Designing a nanobody against a DUF6922 protein

A largely helical site on the DUF6922 domain-containing protein from Candidatus Levybacteria posed a mixed chemical problem. Leucines and aromatic rings lay beside arginines and aspartates, so a binder had to cover a greasy surface while accommodating its charged border.

The target sequence was: MQKKNTTLPQFLRPYFWDVKFEDINIAKNPQFVLKRIIDRGDTKSLFWALTKFSLEDIRNIITTSRDLSPRTANFWAFVMGINPKQVPCLQKPYSRIPFGPFN

The starting nanobody was: EVQLVESGGGLVQPGGSLRLSCAASGFTSSIVSYAWFRQAPGKEREFVAESILGIIEYYGASVVGRFTMSRDDSKNTVYLQMNSLRAEDTAVYYCAAGRFSRSVIEYDYWGQGTLVTVSS

The predicted pose of the binder on its target:
Amino acid sequence: MQKKNTTLPQFLRPYFWDVKFEDINIAKNPQFVLKRIIDRGDTKSLFWALTKFSLEDIRNIITTSRDLSPRTANFWAFVMGINPKQVPCLQKPYSRIPFGPFN
Amino acid sequence: EVQLVESGGGLVQPGGSLRLSCAASGFTSSIVSYAWFRQAPGKEREFVAESILGIIEYYGASVVGRFTMSRDDSKNTVYLQMNSLRAEDTAVYYCAAGRFSRSVIEYDYWGQGTLVTVSS
Repeated sequence: MQKKNTTLPQFLRPYFWDVKFEDINIAKNPQFVLKRIIDRGDTKSLFWALTKFSLEDIRNIITTSRDLSPRTANFWAFVMGINPKQVPCLQKPYSRIPFGPFN
Repeated sequence: EVQLVESGGGLVQPGGSLRLSCAASGFTSSIVSYAWFRQAPGKEREFVAESILGIIEYYGASVVGRFTMSRDDSKNTVYLQMNSLRAEDTAVYYCAAGRFSRSVIEYDYWGQGTLVTVSS
């Protein structure tokens, strides 16, 4: 598989600390790359992602993924006008295990 | 840094229209979202409208159907078209600009506001 237009620009390196950056690209790892950016990215990384992915690609992640944080899922569901019932990461109930106060 | 300058406020009769402008300057490439907020005397600041990525707009319930955001990319300017104005729309209107960070829009840049008065 060709890596030319699919390799990640160097400014994205901080978002991929947990993998070998040179081994990932959008042809092999499209969902992983896009998920990381919508979860942890900044304005620049988001605009870059939108040159490679569509808003529908984001919608598909939000409506199918089960490993997004609730904050990420909630933000993008709101922005994209997605019914929360269609978002796996927003399906409750919450765990019955006690954790810190809701602050 | 980003600087925002609102204009277009003034006095208008109920049922009238105004168009507000928000001109952005500086490092505008850092901006993913523009929003309008308003504050009437003695009240808390109220969300009015938001344009995210220039293609997704969301409006407060009190203004939906009457207010519309638009953008002029060549001027780094966003607009708020306010139609069917009512006395309760009287407020200082603030433009805000936000950056995307960790699935949050952070509105760090604010204009000084422009006064809209709707006199009955």

However plausible they seem, all structures and binding effects here were computed, not measured. Numbering runs sequentially along each chain, without an antibody scheme, and residues are the nanobody's unless assigned to the target.

Initially, CDR1 touched target Thr43 and Phe47, CDR2 lay against hydrophobic residues including target Leu50 and Val79, and CDR3 reached target Arg40 and Phe75. Each step mutated the best design so far, called the working design.

Predicted binding after Ser30Gly was about the same. In CDR1, Ser30 had hydrogen-bonded through its backbone to target Thr43, which glycine only grazed, while Val104 gained contact with target Arg71. The bond appeared dispensable, but serine stayed.

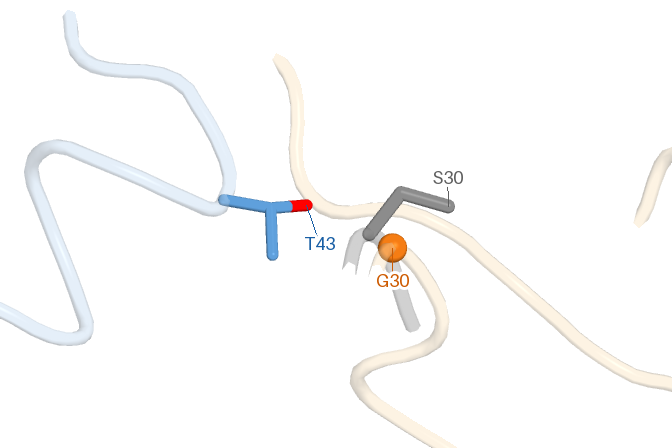
Ser30Gly is shown beside target Thr43, with the old side chain in gray, the new in orange and the target in blue. These views use one predicted model apiece and draw its polar contacts as dashes; only those that persist from model to model count as bonds in the text.

It seemed that Phe100Val/Ser103Gly left modelled affinity far lower. In CDR3, Phe100 had nestled against target Leu46, Phe75 and Trp76, and Ser103 had hydrogen-bonded to target Ile38 and Thr72. The variant could not be placed reliably. Lost bulk, a lost hydroxyl or a floppier loop might each have contributed, and both mutations were dropped.

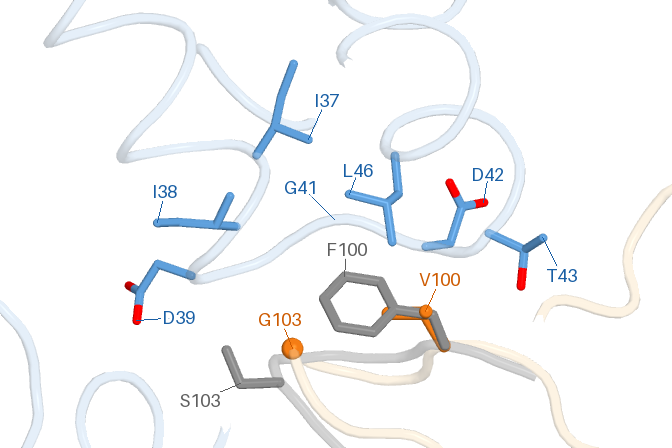
Phe100Val/Ser103Gly is overlaid on the earlier pose near target Ile38, Thr43 and Leu46.

With Ser30Ala, the nanobody was predicted to rank alongside the working design. Alanine kept the backbone bond to target Thr43, while Val104 met target Arg71 and Ser103 lost its packing against target Phe75. The hydroxyl at position 30 seemed unimportant, and the working design stood.

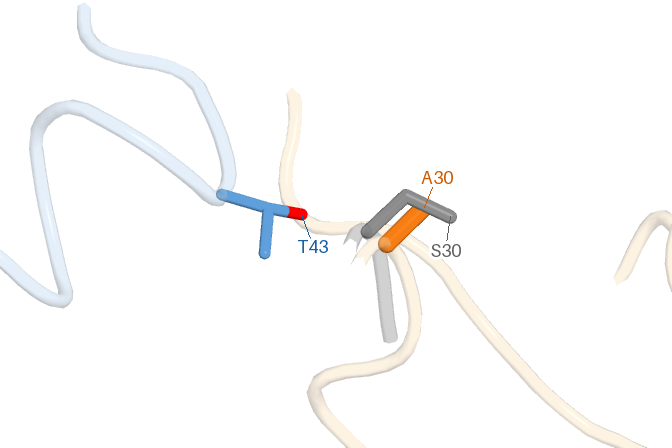
Ser30Ala is shown beside target Thr43.

Leu53Tyr was predicted to reduce affinity sharply. This CDR2 leucine had rested against target Phe47 and Leu50, whereas tyrosine gave no trustworthy binding arrangement. Its longer, rigid, hydroxyl-tipped side chain may have fitted that greasy patch poorly, and leucine was retained.

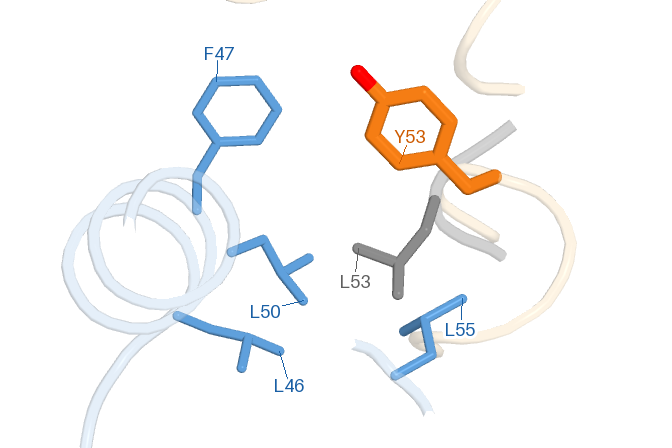
Leu53Tyr is shown with target Leu46, Phe47, Leu50 and Leu55.

Computed binding after Ile55Trp was stronger. The CDR2 isoleucine had touched only target Leu55, but tryptophan spread across target Leu50, Leu55, Trp76, Val79 and Met80. Its broad indole ring probably buried hydrophobic surface that isoleucine could not reach. Ile52 also gained packing against target Phe75 as Ser103 lost it, and Tyr58 reached target Pro101. Trp55 entered the working design.

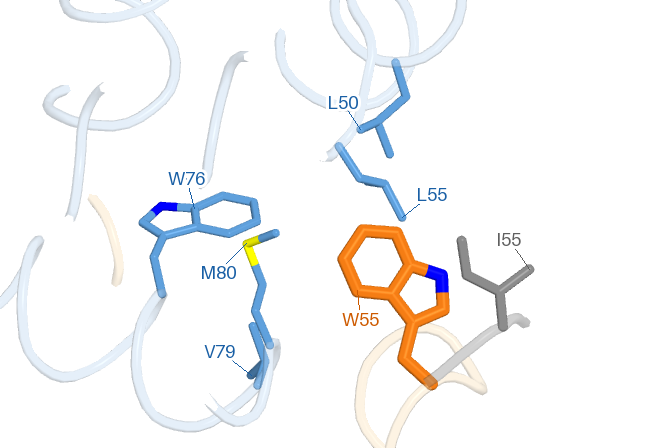
Ile55Trp is shown among target Leu50, Leu55, Trp76, Val79 and Met80.

Ile52Gln/Ile56Tyr appeared to leave predicted affinity much lower. Between them, these CDR2 isoleucines had covered target Phe75, Phe78 and Val79, and no dependable complex emerged without them. A polar amide or a bulky phenol could have disturbed that nonpolar fit, though their effects were not separated. Neither was kept.

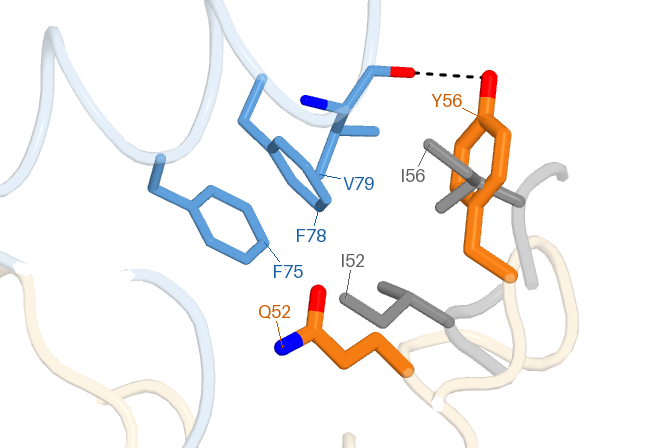
Ile52Gln/Ile56Tyr is shown with target Phe75, Phe78 and Val79.

With Phe100Ile/Arg102His, the nanobody was expected to rank above the working design. Ile100 gave up packing against target Gly41 and Trp76 but still met target Leu46 and Phe75 and kept the backbone bonds to target Thr43. His102 preserved the backbone bond to target Gly41 and added others to target Arg40 and Arg71. A better-seated CDR3 was one possible explanation, although this step could credit neither mutation alone. Both were carried forward.

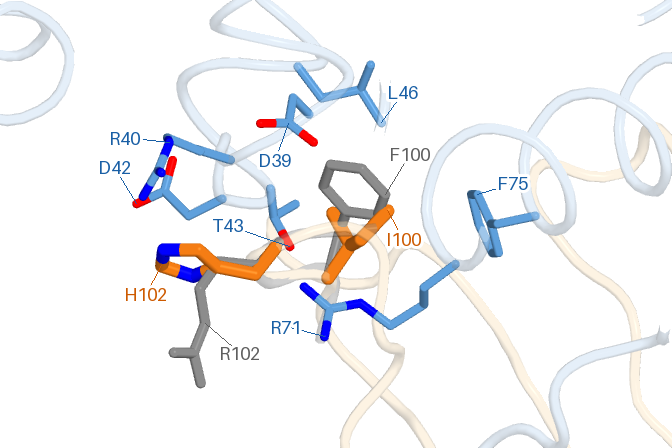
Phe100Ile/Arg102His is shown with target Arg40, Thr43, Leu46, Arg71 and Phe75.

Glu106Ser was predicted to enhance affinity over the working design. Neither residue at this CDR3 position touched the target consistently, so the contacts did not explain the gain. An effect on loop shape or overall charge was conceivable. Ser106 was adopted.

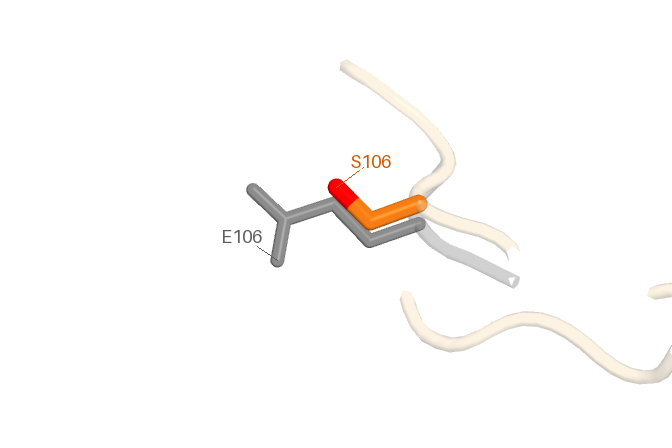
Glu106Ser is shown with no target residue close enough to draw.

Modelled binding after His102Phe/Tyr107Phe was far weaker. His102 had made backbone bonds along the target's charged border, while Tyr107, also in CDR3, had no lasting target contact. The variant's placement was uncertain. Phenylalanine may have suited that polar border badly, or the loop may have needed the tyrosine hydroxyl. The pair was discarded.

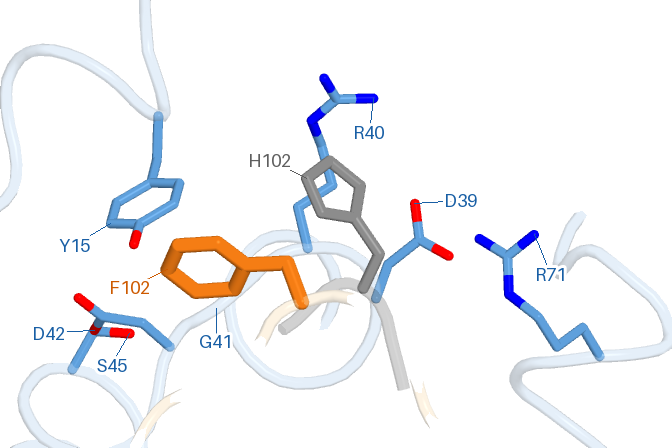
His102Phe is overlaid on the earlier pose near target Asp39, Arg40, Gly41 and Arg71.

It seemed that Ile56Phe left computed affinity lower. Isoleucine had lain against target Phe78 and Val79, whereas the ring met target Leu55, Val79 and Met80. Tyr58 gained packing and a hydrogen bond with target Val79, but Trp55 lost target Leu50 and Met80, and Ile100 lost a backbone bond to target Thr43. The new ring probably competed with Trp55 for the same surface, so isoleucine stayed.

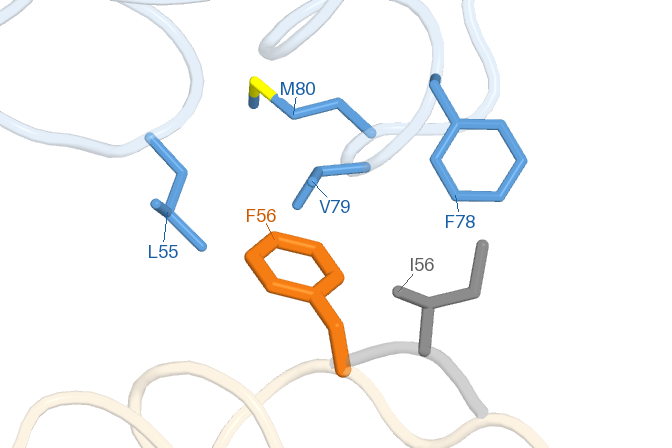
Ile56Phe is shown with target Leu55, Phe78, Val79 and Met80.

With His102Glu, the nanobody was predicted to rank far below the working design. Histidine had bonded through its backbone to target Arg40, Gly41 and Arg71, and glutamate yielded no credible complex. An acid might look attractive beside arginines, but target Asp39 also lay nearby, and repulsion or the cost of stripping water from a carboxylate may have prevailed. Histidine remained.

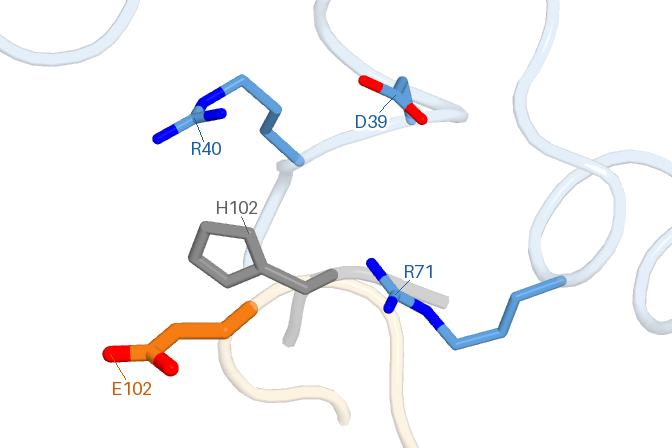
His102Glu is overlaid on the earlier pose near target Asp39, Arg40 and Arg71.

Ile100Ser was predicted to reduce affinity greatly. Isoleucine had sat against target Leu46 and Phe75 while its backbone bonded to target Thr43. Serine offered the same backbone groups yet gave no convincing fit, suggesting that hydrophobic bulk was needed to seat them. Isoleucine was kept.

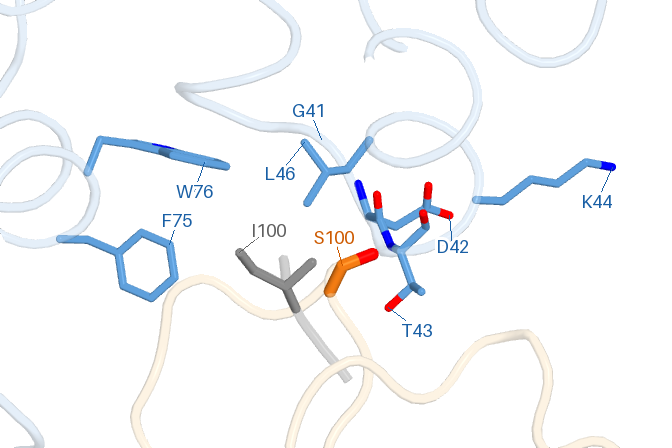
Ile100Ser is overlaid on the earlier pose near target Thr43, Leu46, Phe75 and Trp76.

Predicted binding after Ser29Lys was much weaker. Both residues at this CDR1 position merely brushed target Thr43 and Phe47, leaving the loss unexplained by contacts. The mutation was set aside.

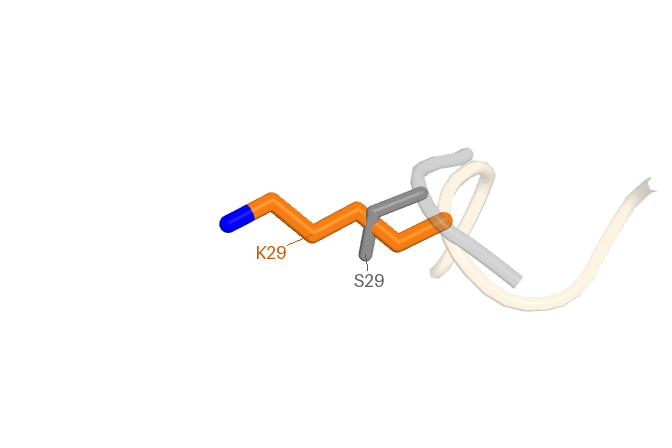
Ser29Lys is shown with no target residue near enough to draw.

His102Arg appeared to leave modelled affinity about where it was. Arginine kept the backbone bonds to target Gly41 and Arg71, lost that to target Arg40, and brought positive charge near both target arginines. Val32 gained contact with target Thr43 as Ser30 lost its bond there. This near-neutral reversal suggested that Phe100Ile had supplied most of the earlier paired gain, although Ser106 was now present too. Histidine stayed.

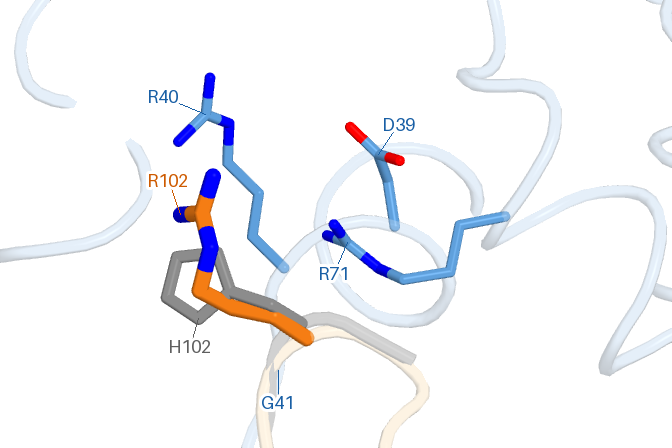
His102Arg is shown with target Asp39, Arg40, Gly41 and Arg71.

With Ile52Trp, the nanobody was expected to rank far below the working design. Isoleucine had fitted against target Phe75 and Val79, and the variant could not be positioned with confidence. Tryptophan was probably too large here, however well it had served at position 55, and it was not adopted.

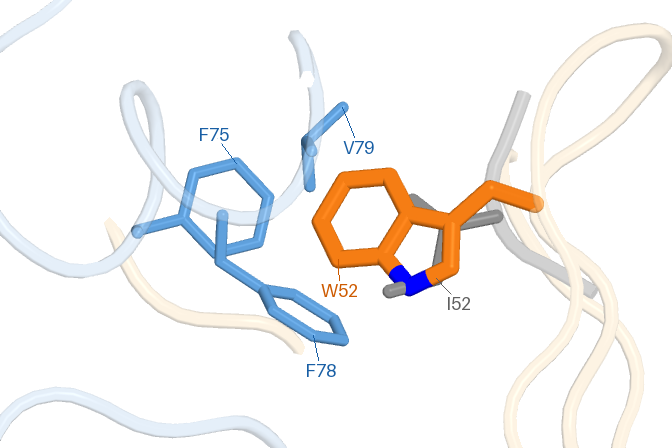
Ile52Trp is overlaid on the earlier pose near target Phe75, Phe78 and Val79.

Glu50Leu was predicted to reduce affinity severely. Glu50 in CDR2 had made no persistent target contact, yet leucine left the binding arrangement unresolved. The contacts offered no explanation, though glutamate may have supported the nanobody's own structure. It was retained.

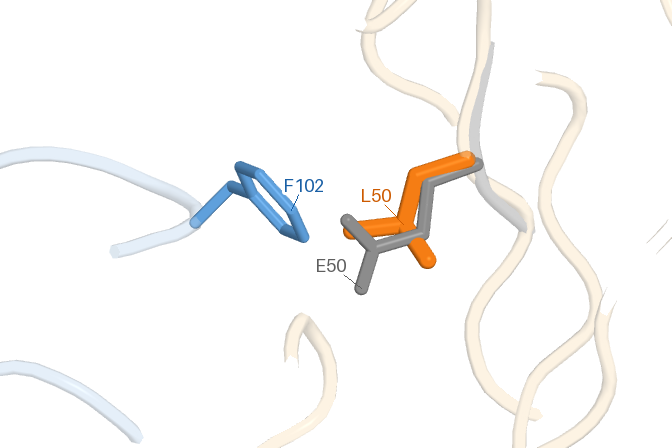
Glu50Leu is overlaid on the earlier pose near target Phe102.

The best design overall carried Ile55Trp/Phe100Ile/Arg102His/Glu106Ser. It had a confidently modelled interface and was predicted to bind far better than the starting nanobody.

Its sequence was: EVQLVESGGGLVQPGGSLRLSCAASGFTSSIVSYAWFRQAPGKEREFVAESILGWIEYYGASVVGRFTMSRDDSKNTVYLQMNSLRAEDTAVYYCAAGRISHSVISYDYWGQGTLVTVSS

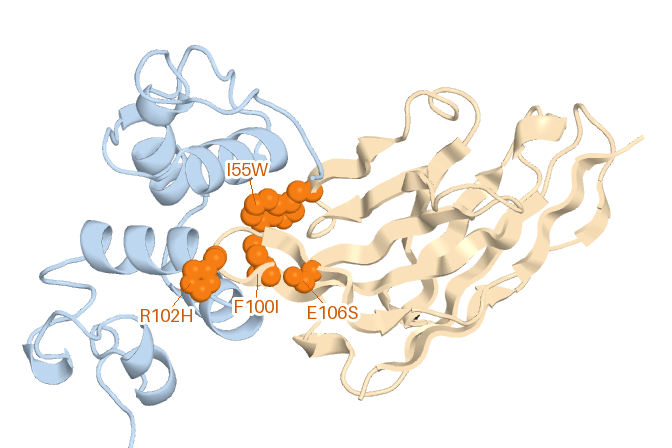
The whole final complex is shown with the target in pale blue, the nanobody in pale orange and the changed side chains as orange spheres.

The predictions favored a hydrophobic CDR2 with carefully distributed bulk. Tryptophan at 55 covered target Leu50, Leu55, Val79 and Met80, flanked by the smaller aliphatic Ile52, Leu53 and Ile56, where aromatic replacements fared worse. In CDR3, they favored a hydrophobic residue at 100, apparently isoleucine over phenylalanine, with its backbone bonded to target Thr43, and histidine or arginine at 102 along the charged border. Ser103 supplied hydrogen bonds, though it was never tested alone.

Away from the main contacts, the predictions preferred serine to glutamate at 106 and accepted serine, alanine or glycine at 30. They argued against serine at 100, glutamate at 102, lysine at 29 and leucine at 50, the last two showing that a position with little target contact was not necessarily free to change.